Interviewer: A binder for this site has to cover exposed strands and loops where greasy side chains sit among charged ones, burying the first kind without stranding the second. The target is a cupin domain protein from Rhizobium, and the binder is a nanobody, numbered sequentially rather than by an antibody scheme.

The target sequence: MKSVVGMLGLFALSISSAQAQSQVVVTPVTKADVTVSGQPIALPTDNPEVTVSVYEIPPGAKLSQHRHQYPRYGYVLSGKLRVTNMDTGSVTDLGVGGFIVEALGQWHYGENPGTEALKLLVIDQAPKGVVNMEPKK

The starting nanobody: EVQLVESGGGLVQAGESLRLSCAASGSTISGKTVGWYRQPPGKQREGVAAIIGDEFLYYAESVKGRFAISKANAKNTVYLQMNSLRPEDTAVYYCKVLGLLGDYWGQGTQVTVSS

Computed backbone of the complex, before any changes:
Amino acid sequence: MKSVVGMLGLFALSISSAQAQSQVVVTPVTKADVTVSGQPIALPTDNPEVTVSVYEIPPGAKLSQHRHQYPRYGYVLSGKLRVTNMDTGSVTDLGVGGFIVEALGQWHYGENPGTEALKLLVIDQAPKGVVNMEPKK
Amino acid sequence: EVQLVESGGGLVQAGESLRLSCAASGSTISGKTVGWYRQPPGKQREGVAAIIGDEFLYYAESVKGRFAISKANAKNTVYLQMNSLRPEDTAVYYCKVLGLLGDYWGQGTQVTVSS
Repeated sequence: MKSVVGMLGLFALSISSAQAQSQVVVTPVTKADVTVSGQPIALPTDNPEVTVSVYEIPPGAKLSQHRHQYPRYGYVLSGKLRVTNMDTGSVTDLGVGGFIVEALGQWHYGENPGTEALKLLVIDQAPKGVVNMEPKK
Repeated sequence: EVQLVESGGGLVQAGESLRLSCAASGSTISGKTVGWYRQPPGKQREGVAAIIGDEFLYYAESVKGRFAISKANAKNTVYLQMNSLRPEDTAVYYCKVLGLLGDYWGQGTQVTVSS
């Protein structure tokens, strides 16, 4: 008679085991000590300021060429980002969750090669009062 | 709370000009992506022009060379200069400011272009 009671306990266990245990989940996104073009990351030390922006870039849109003297980071919230480095010839494609440490002092441009809006989190680390973007002409 | 109030819409004849304004309150628009969208009768809302992060300009192909977006950060106001208007520019025009946690939209202003 002991084996029949164990069979009924298994039915109750299967219902109880359907409960998920909630835990903190950490998913790594990136780790880097160089820019996308392999340059050392150089942080500002004099009066640093962090600026965070969200860009929305329409499908097929191409931003003008520019460069940054200080660190700029990008994180793709939705859509697709393509970055073309004019100095190295490299092309970097990022989807949702993609992160880029932008090149320092190199001419580049971003575009949305996709069919949906690109939403991009942009983070600058530059000295307070500095505009961290130089347009090409 | 961010609020956007559009003004400057109205009825005009083809070939005429209008200037739309969008006054923002509750948050500064300096450094933020701002834009104009429009919804033509019976169609989906479409992007018209944007200033992306105070760094880049975008224009839809249908309005390039006719429309000009600008922003006066000191006045917390976005403008759309619409020249050489056509009947197909008839729409409700909306201002949008892109926020970190969500987008902010104005109530819209009607632009009607008669032939």

Designer: Every structure and binding effect here comes from computation, not measurement. Each variant is compared with the parent, meaning the best design up to that point.

Interviewer: Would G53A, in the binder's CDR2, hurt how it sticks to the target?

Designer: No, it should help, actually. Glycine only grazes target Y55, whereas alanine's methyl group rests against it, probably filling a small gap. Over in CDR3, binder G99 also gains a backbone hydrogen bond to target K119. G53A is carried forward.

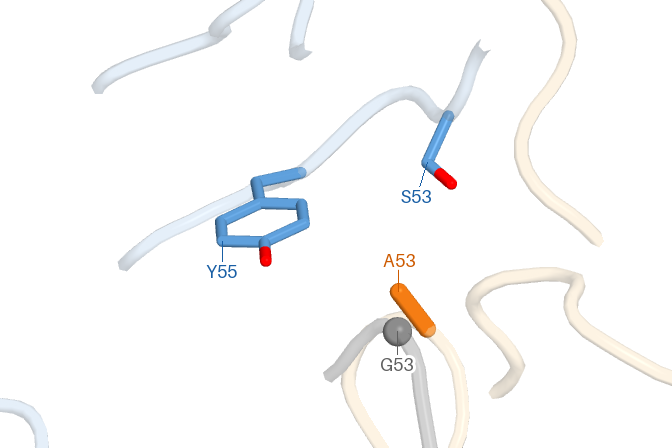
G53A beside target S53 and Y55, with the old side chain in gray, the new one in orange and target residues in blue. The close-ups each come from a single predicted structure, whose polar contacts are dashed; some don't hold up in repeat predictions, and the text doesn't count them.

Interviewer: Judge the variant with F56E in CDR2 and L98H in CDR3: does binding drop?

Designer: Yes, it is predicted to drop sharply. In the parent, binder F56 lies against target Y55, L63 and H66, and binder L98 against target V54, Y55, E56 and K119. The variant has no reliable bound arrangement. Making both greasy residues polar may be costly, but I can't divide the blame.

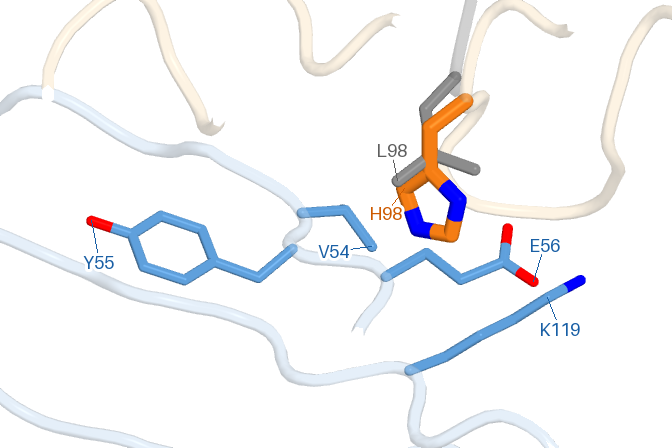
L98H with target V54, Y55, E56 and K119.

Interviewer: Does F56N, together with L100Q in CDR3, weaken the interaction?

Designer: Yes, the modelled interaction is far weaker. Amides replace both the F56 ring and the leucine that touches target V54, and no convincing complex emerges. Amides need hydrogen bonding partners that these patches may not supply, though either edit could be responsible.

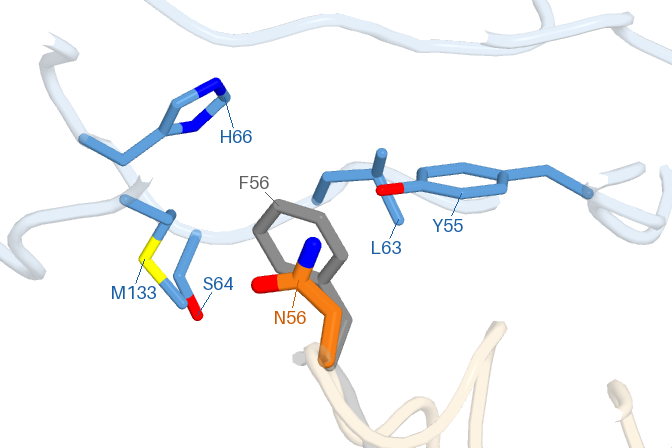
F56N with target Y55, L63, S64, H66 and M133.

Interviewer: Should I prioritize F56Y when choosing which binders to make?

Designer: No, deprioritize it; predicted binding falls steeply. Tyrosine keeps the ring and adds only a hydroxyl, yet the binder's placement becomes uncertain. I infer that the space among target Y55, L63 and H66 has no room or partner for that group.

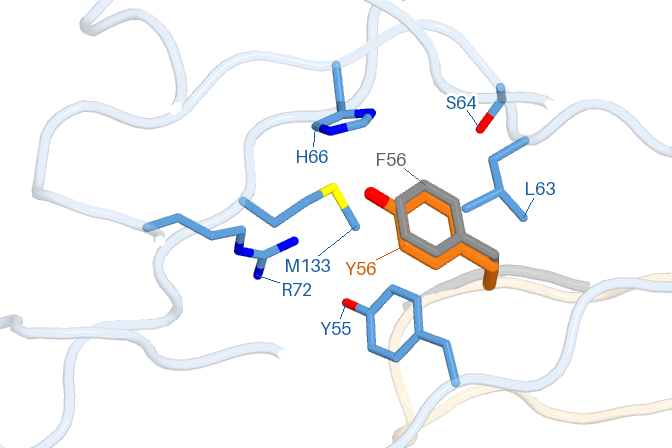
F56Y with target Y55, L63, S64, H66, R72 and M133.

Interviewer: Characterise the binding outcome of F56M combined with G99V in CDR3.

Designer: Severely impaired binding is predicted, with no dependable model of the complex. Methionine is hydrophobic but lacks phenylalanine's flat face. Valine restricts the backbone at binder position 99, which might disturb its hydrogen bond to target K119. This variant can't separate those possibilities.

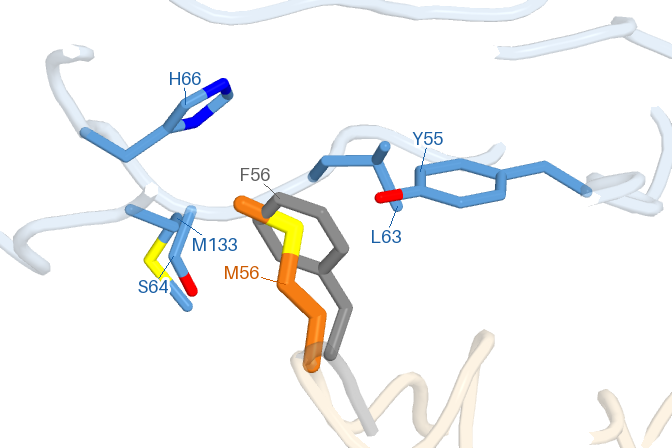
F56M with target Y55, L63, S64, H66 and M133.

Interviewer: Might the variant with A53V and F56P, both in CDR2, be expected to bind more poorly?

Designer: Yes, much poorer binding is expected. Both parent residues lean on target Y55, and the variant finds no clear way to sit. Valine could crowd that tyrosine, while proline removes the aromatic ring and constrains the loop. Neither is isolated here.

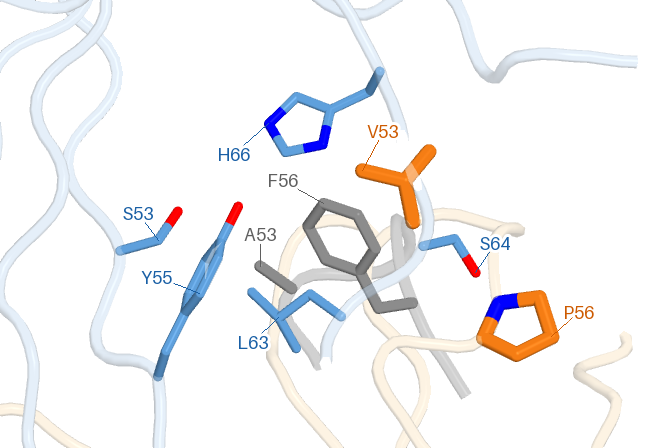
F56P and A53V with target S53, Y55, L63, S64 and H66.

Interviewer: Would E55S, also in CDR2, hurt how the binder sticks?

Designer: Yes, it's predicted to hurt badly. Binder E55 forms a salt bridge with target R72, hydrogen bonds to target Y55 and rests against target M133. Serine is neutral and probably too short to do those jobs, and the model no longer settles on a complex.

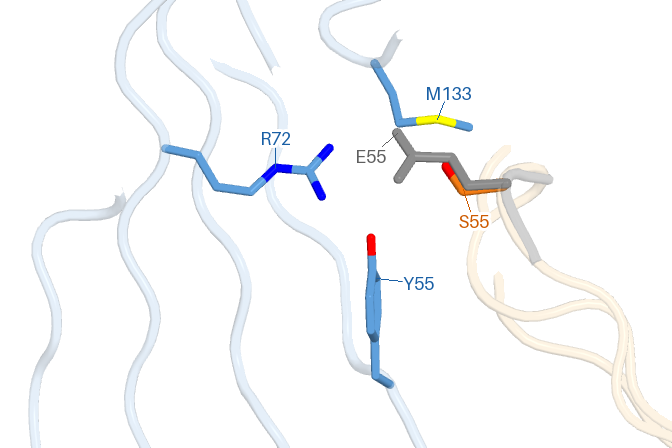
E55S with target Y55, R72 and M133.

Interviewer: Judge the E55K variant: does binding to the target drop?

Designer: Yes, it drops heavily in the prediction, leaving no trustworthy placement. The parent's glutamate sits near a like charge, target D124, so lysine could look attractive. But it would bring positive charge toward target R72, and that lost pairing seems to matter more than any relief near D124.

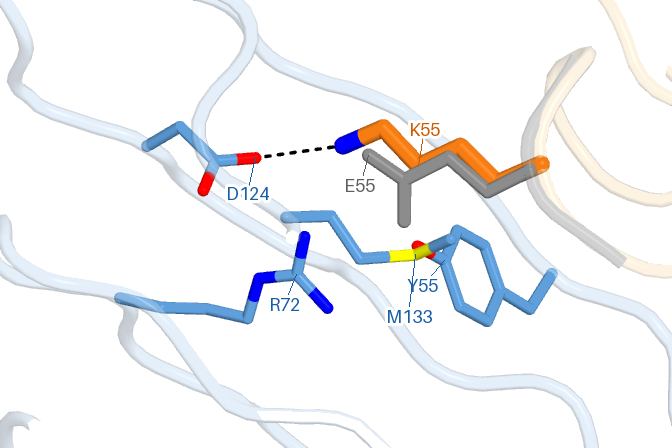
E55K with target Y55, R72, D124 and M133.

Interviewer: Does F56T weaken the interaction?

Designer: Yes, it is computed to weaken it greatly, and the binding geometry is unresolved. Threonine is short, branched and partly polar, so it is unlikely to span target Y55, L63 and H66 as phenylalanine does.

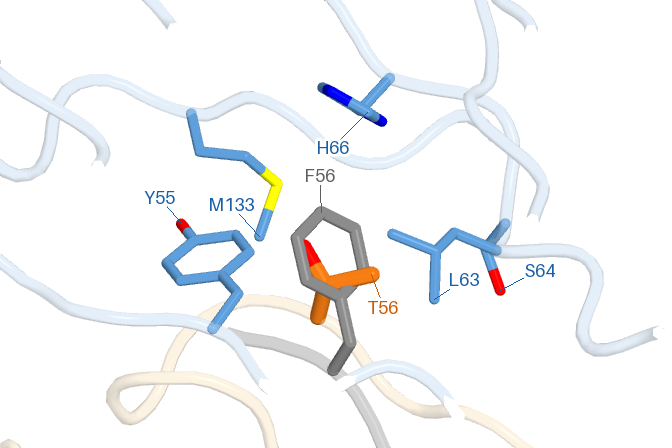
F56T with target Y55, L63, S64, H66 and M133.

Interviewer: Should I prioritize F56A?

Designer: No, deprioritize it; expected binding falls a long way, with no credible complex. Alanine removes the ring without adding polarity, which suggests that the ring's contacts are themselves needed. Taken with tyrosine and threonine, it points to a demand for both the shape and the nonpolar character of phenylalanine.

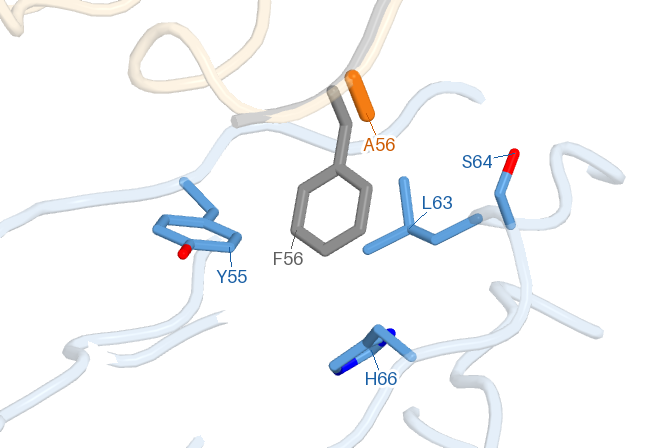
F56A with target Y55, L63, S64 and H66.

Interviewer: Characterise the binding outcome of E55G.

Designer: Greatly impaired binding, by prediction. Glycine leaves no side chain to meet target R72, Y55 or M133, and the docking is again uncertain. Serine, lysine and glycine all lack a carboxylate on a long arm, the simplest explanation for their shared outcome.

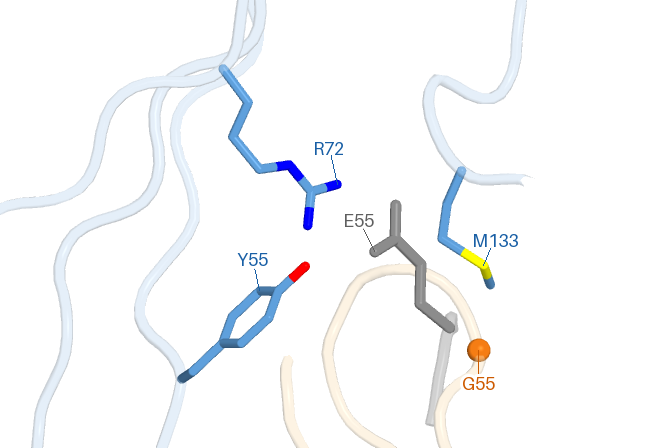
E55G with target Y55, R72 and M133.

Interviewer: Might the L98V variant, in CDR3, be expected to bind more poorly?

Designer: No; it should bind far better. Leucine touches target V54, Y55, E56 and K119, while valine keeps only V54 and E56. Meanwhile, binder Y37 in the framework gains a hydrogen bond to target E56. Perhaps a smaller, still nonpolar side chain lets the surfaces settle together, so touching more residues need not mean fitting better. L98V joins G53A in the parent.

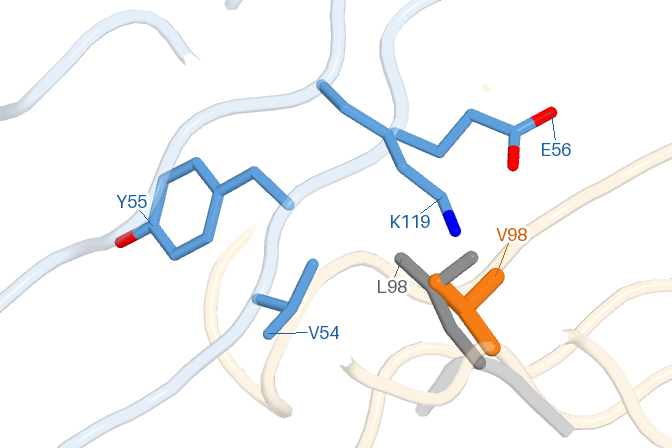
L98V with target V54, Y55, E56 and K119.

Interviewer: Would Y58R in CDR2, along with D103T in CDR3, hurt how the binder sticks?

Designer: Yes, it's predicted to hurt a great deal, and no firm bound position remains. Binder Y58 covers target P58 and A61, a nonpolar patch that may suit arginine poorly. Threonine cannot keep binder D103's salt bridge to target K119, although it removes a like charge near target E56. Either edit, or both, could explain the loss.

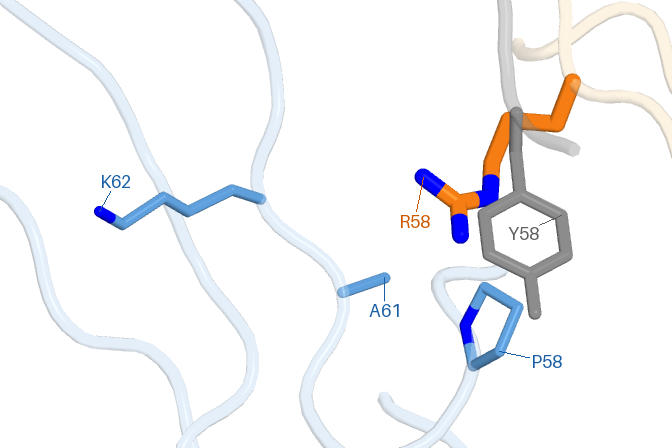
Y58R with target P58, A61 and K62.

Interviewer: Judge the T33S variant, in CDR1: does binding drop?

Designer: Yes, predicted binding drops. Both threonine and serine hydrogen bond to the backbone of target V54, so the contacts don't explain it. Threonine's methyl group may help hold the hydroxyl in position, but that is conjecture.

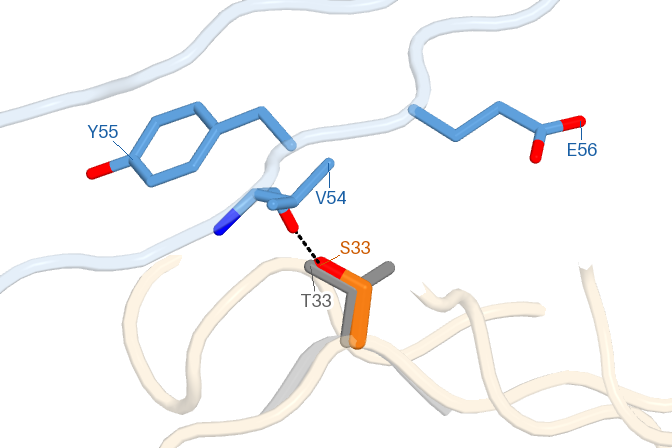
T33S with target V54, Y55 and E56.

Interviewer: Does Y58W, paired with L101I in CDR3, weaken the interaction?

Designer: No, the modelled interaction tightens. Tryptophan stays on target P58 but gives up tyrosine's contact with target A61. Binder L101 has no consistent contact, whereas isoleucine just brushes target K119. A broad aromatic face often suits proline, though the gain belongs to the pair, and both edits go into the parent.

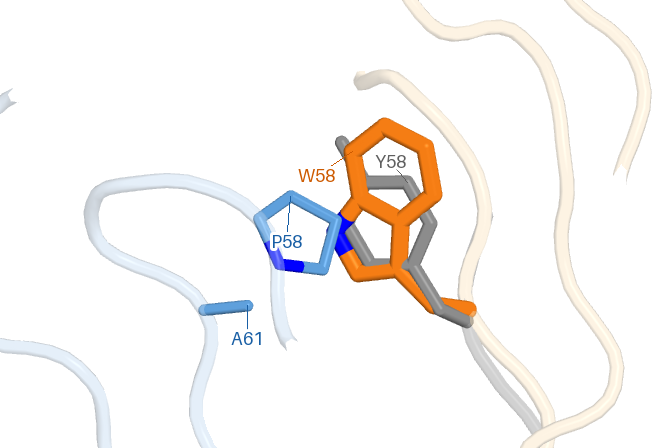
Y58W with target P58 and A61.

Interviewer: Should I prioritize I29L, in CDR1?

Designer: No particular reason; predicted binding is about the same. Neither isoleucine nor leucine keeps in touch with the target, so this swap between similar side chains has little to act on. The parent retains I29.

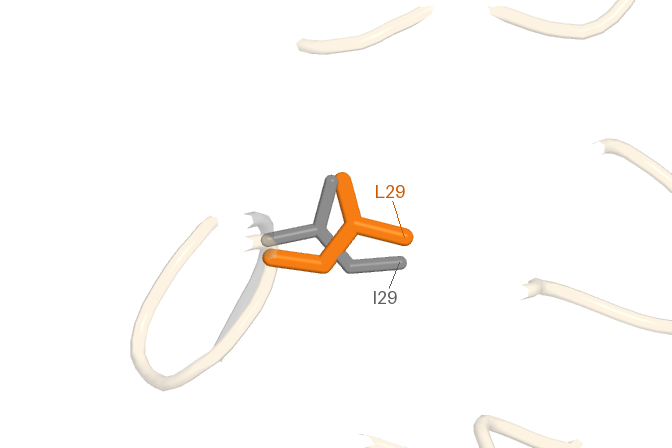
I29L, with no target residue near enough to be drawn.

Interviewer: Characterise the binding outcome of G102Y, in CDR3.

Designer: Essentially unchanged binding is expected. Like the glycine, the tyrosine makes no lasting contact with the target. A large ring apparently earns nothing without a surface to meet, and the parent keeps G102.

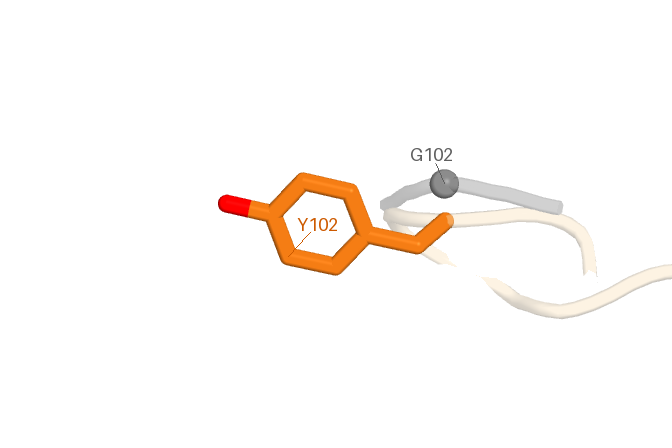
G102Y, with no target residue within drawing range.

Interviewer: Might the L100F variant, in CDR3, be expected to bind more poorly?

Designer: Yes, poorer binding is expected. Leucine rests on target V54, and phenylalanine keeps that contact while also reaching target L121. The added contact doesn't account for a decline; possibly the rigid ring fits awkwardly or shifts the loop. L100 stays.

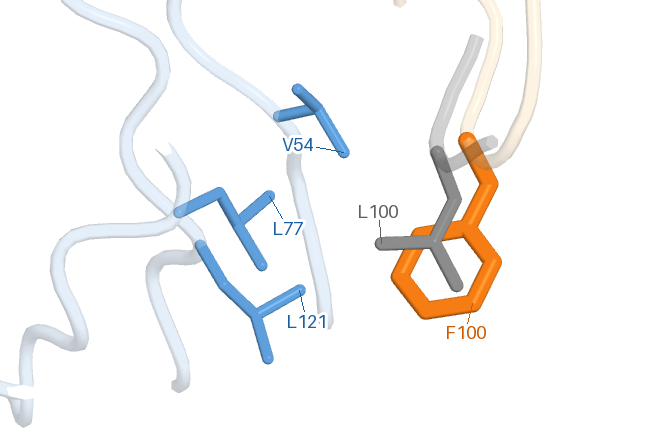
L100F with target V54, L77 and L121.

Interviewer: Which design comes out best overall?

Designer: The one carrying G53A, L98V, Y58W and L101I. Its modelled interface is confident, and it is predicted to bind far better than the starting nanobody.

Its sequence: EVQLVESGGGLVQAGESLRLSCAASGSTISGKTVGWYRQPPGKQREGVAAIIADEFLWYAESVKGRFAISKANAKNTVYLQMNSLRPEDTAVYYCKVVGLIGDYWGQGTQVTVSS

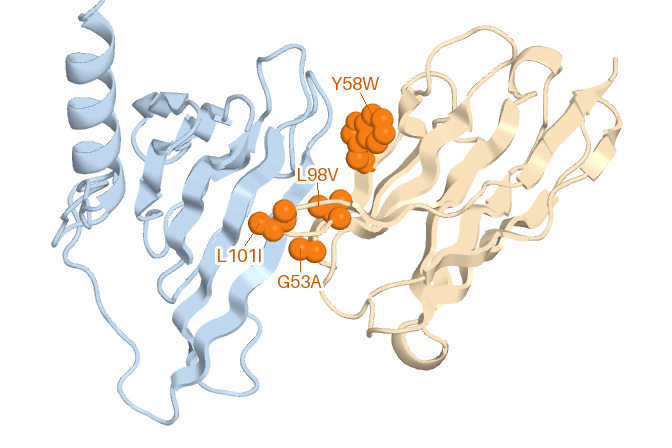
The whole final complex, with the target in pale blue, the binder in pale orange and side chains that differ from the start as orange spheres.

Interviewer: What does this target want from a binder?

Designer: The predictions favor a CDR2 that gathers around target Y55. Binder I52 and the small A53 lie against that ring. Binder position 55 wants glutamate, reaching target R72 and Y55, and position 56 wants phenylalanine, nestled among target Y55, L63, H66 and M133. Binder position 58 appears to suit an aromatic ring over target P58, although tryptophan is supported only in company with I101.

Along the target strand bearing V54 and E56, they favor threonine at binder position 33 for its hydrogen bond to the target backbone, and modestly sized nonpolar residues in CDR3: valine at 98 and leucine at 100. Polar contacts complete the modelled interface, with binder Y37 and K96 meeting target E56, and binder G99 and D103 meeting target K119, though no variant tests those individually.

The predictions argue against shortening binder E55 or reversing its charge, against replacing binder F56 even with tyrosine, and against assuming that extra bulk helps. They offer little for the edits at binder positions 29 and 102, which stay clear of the target. What they favor is a close fit, sometimes from a smaller side chain, with the charge pairings left intact.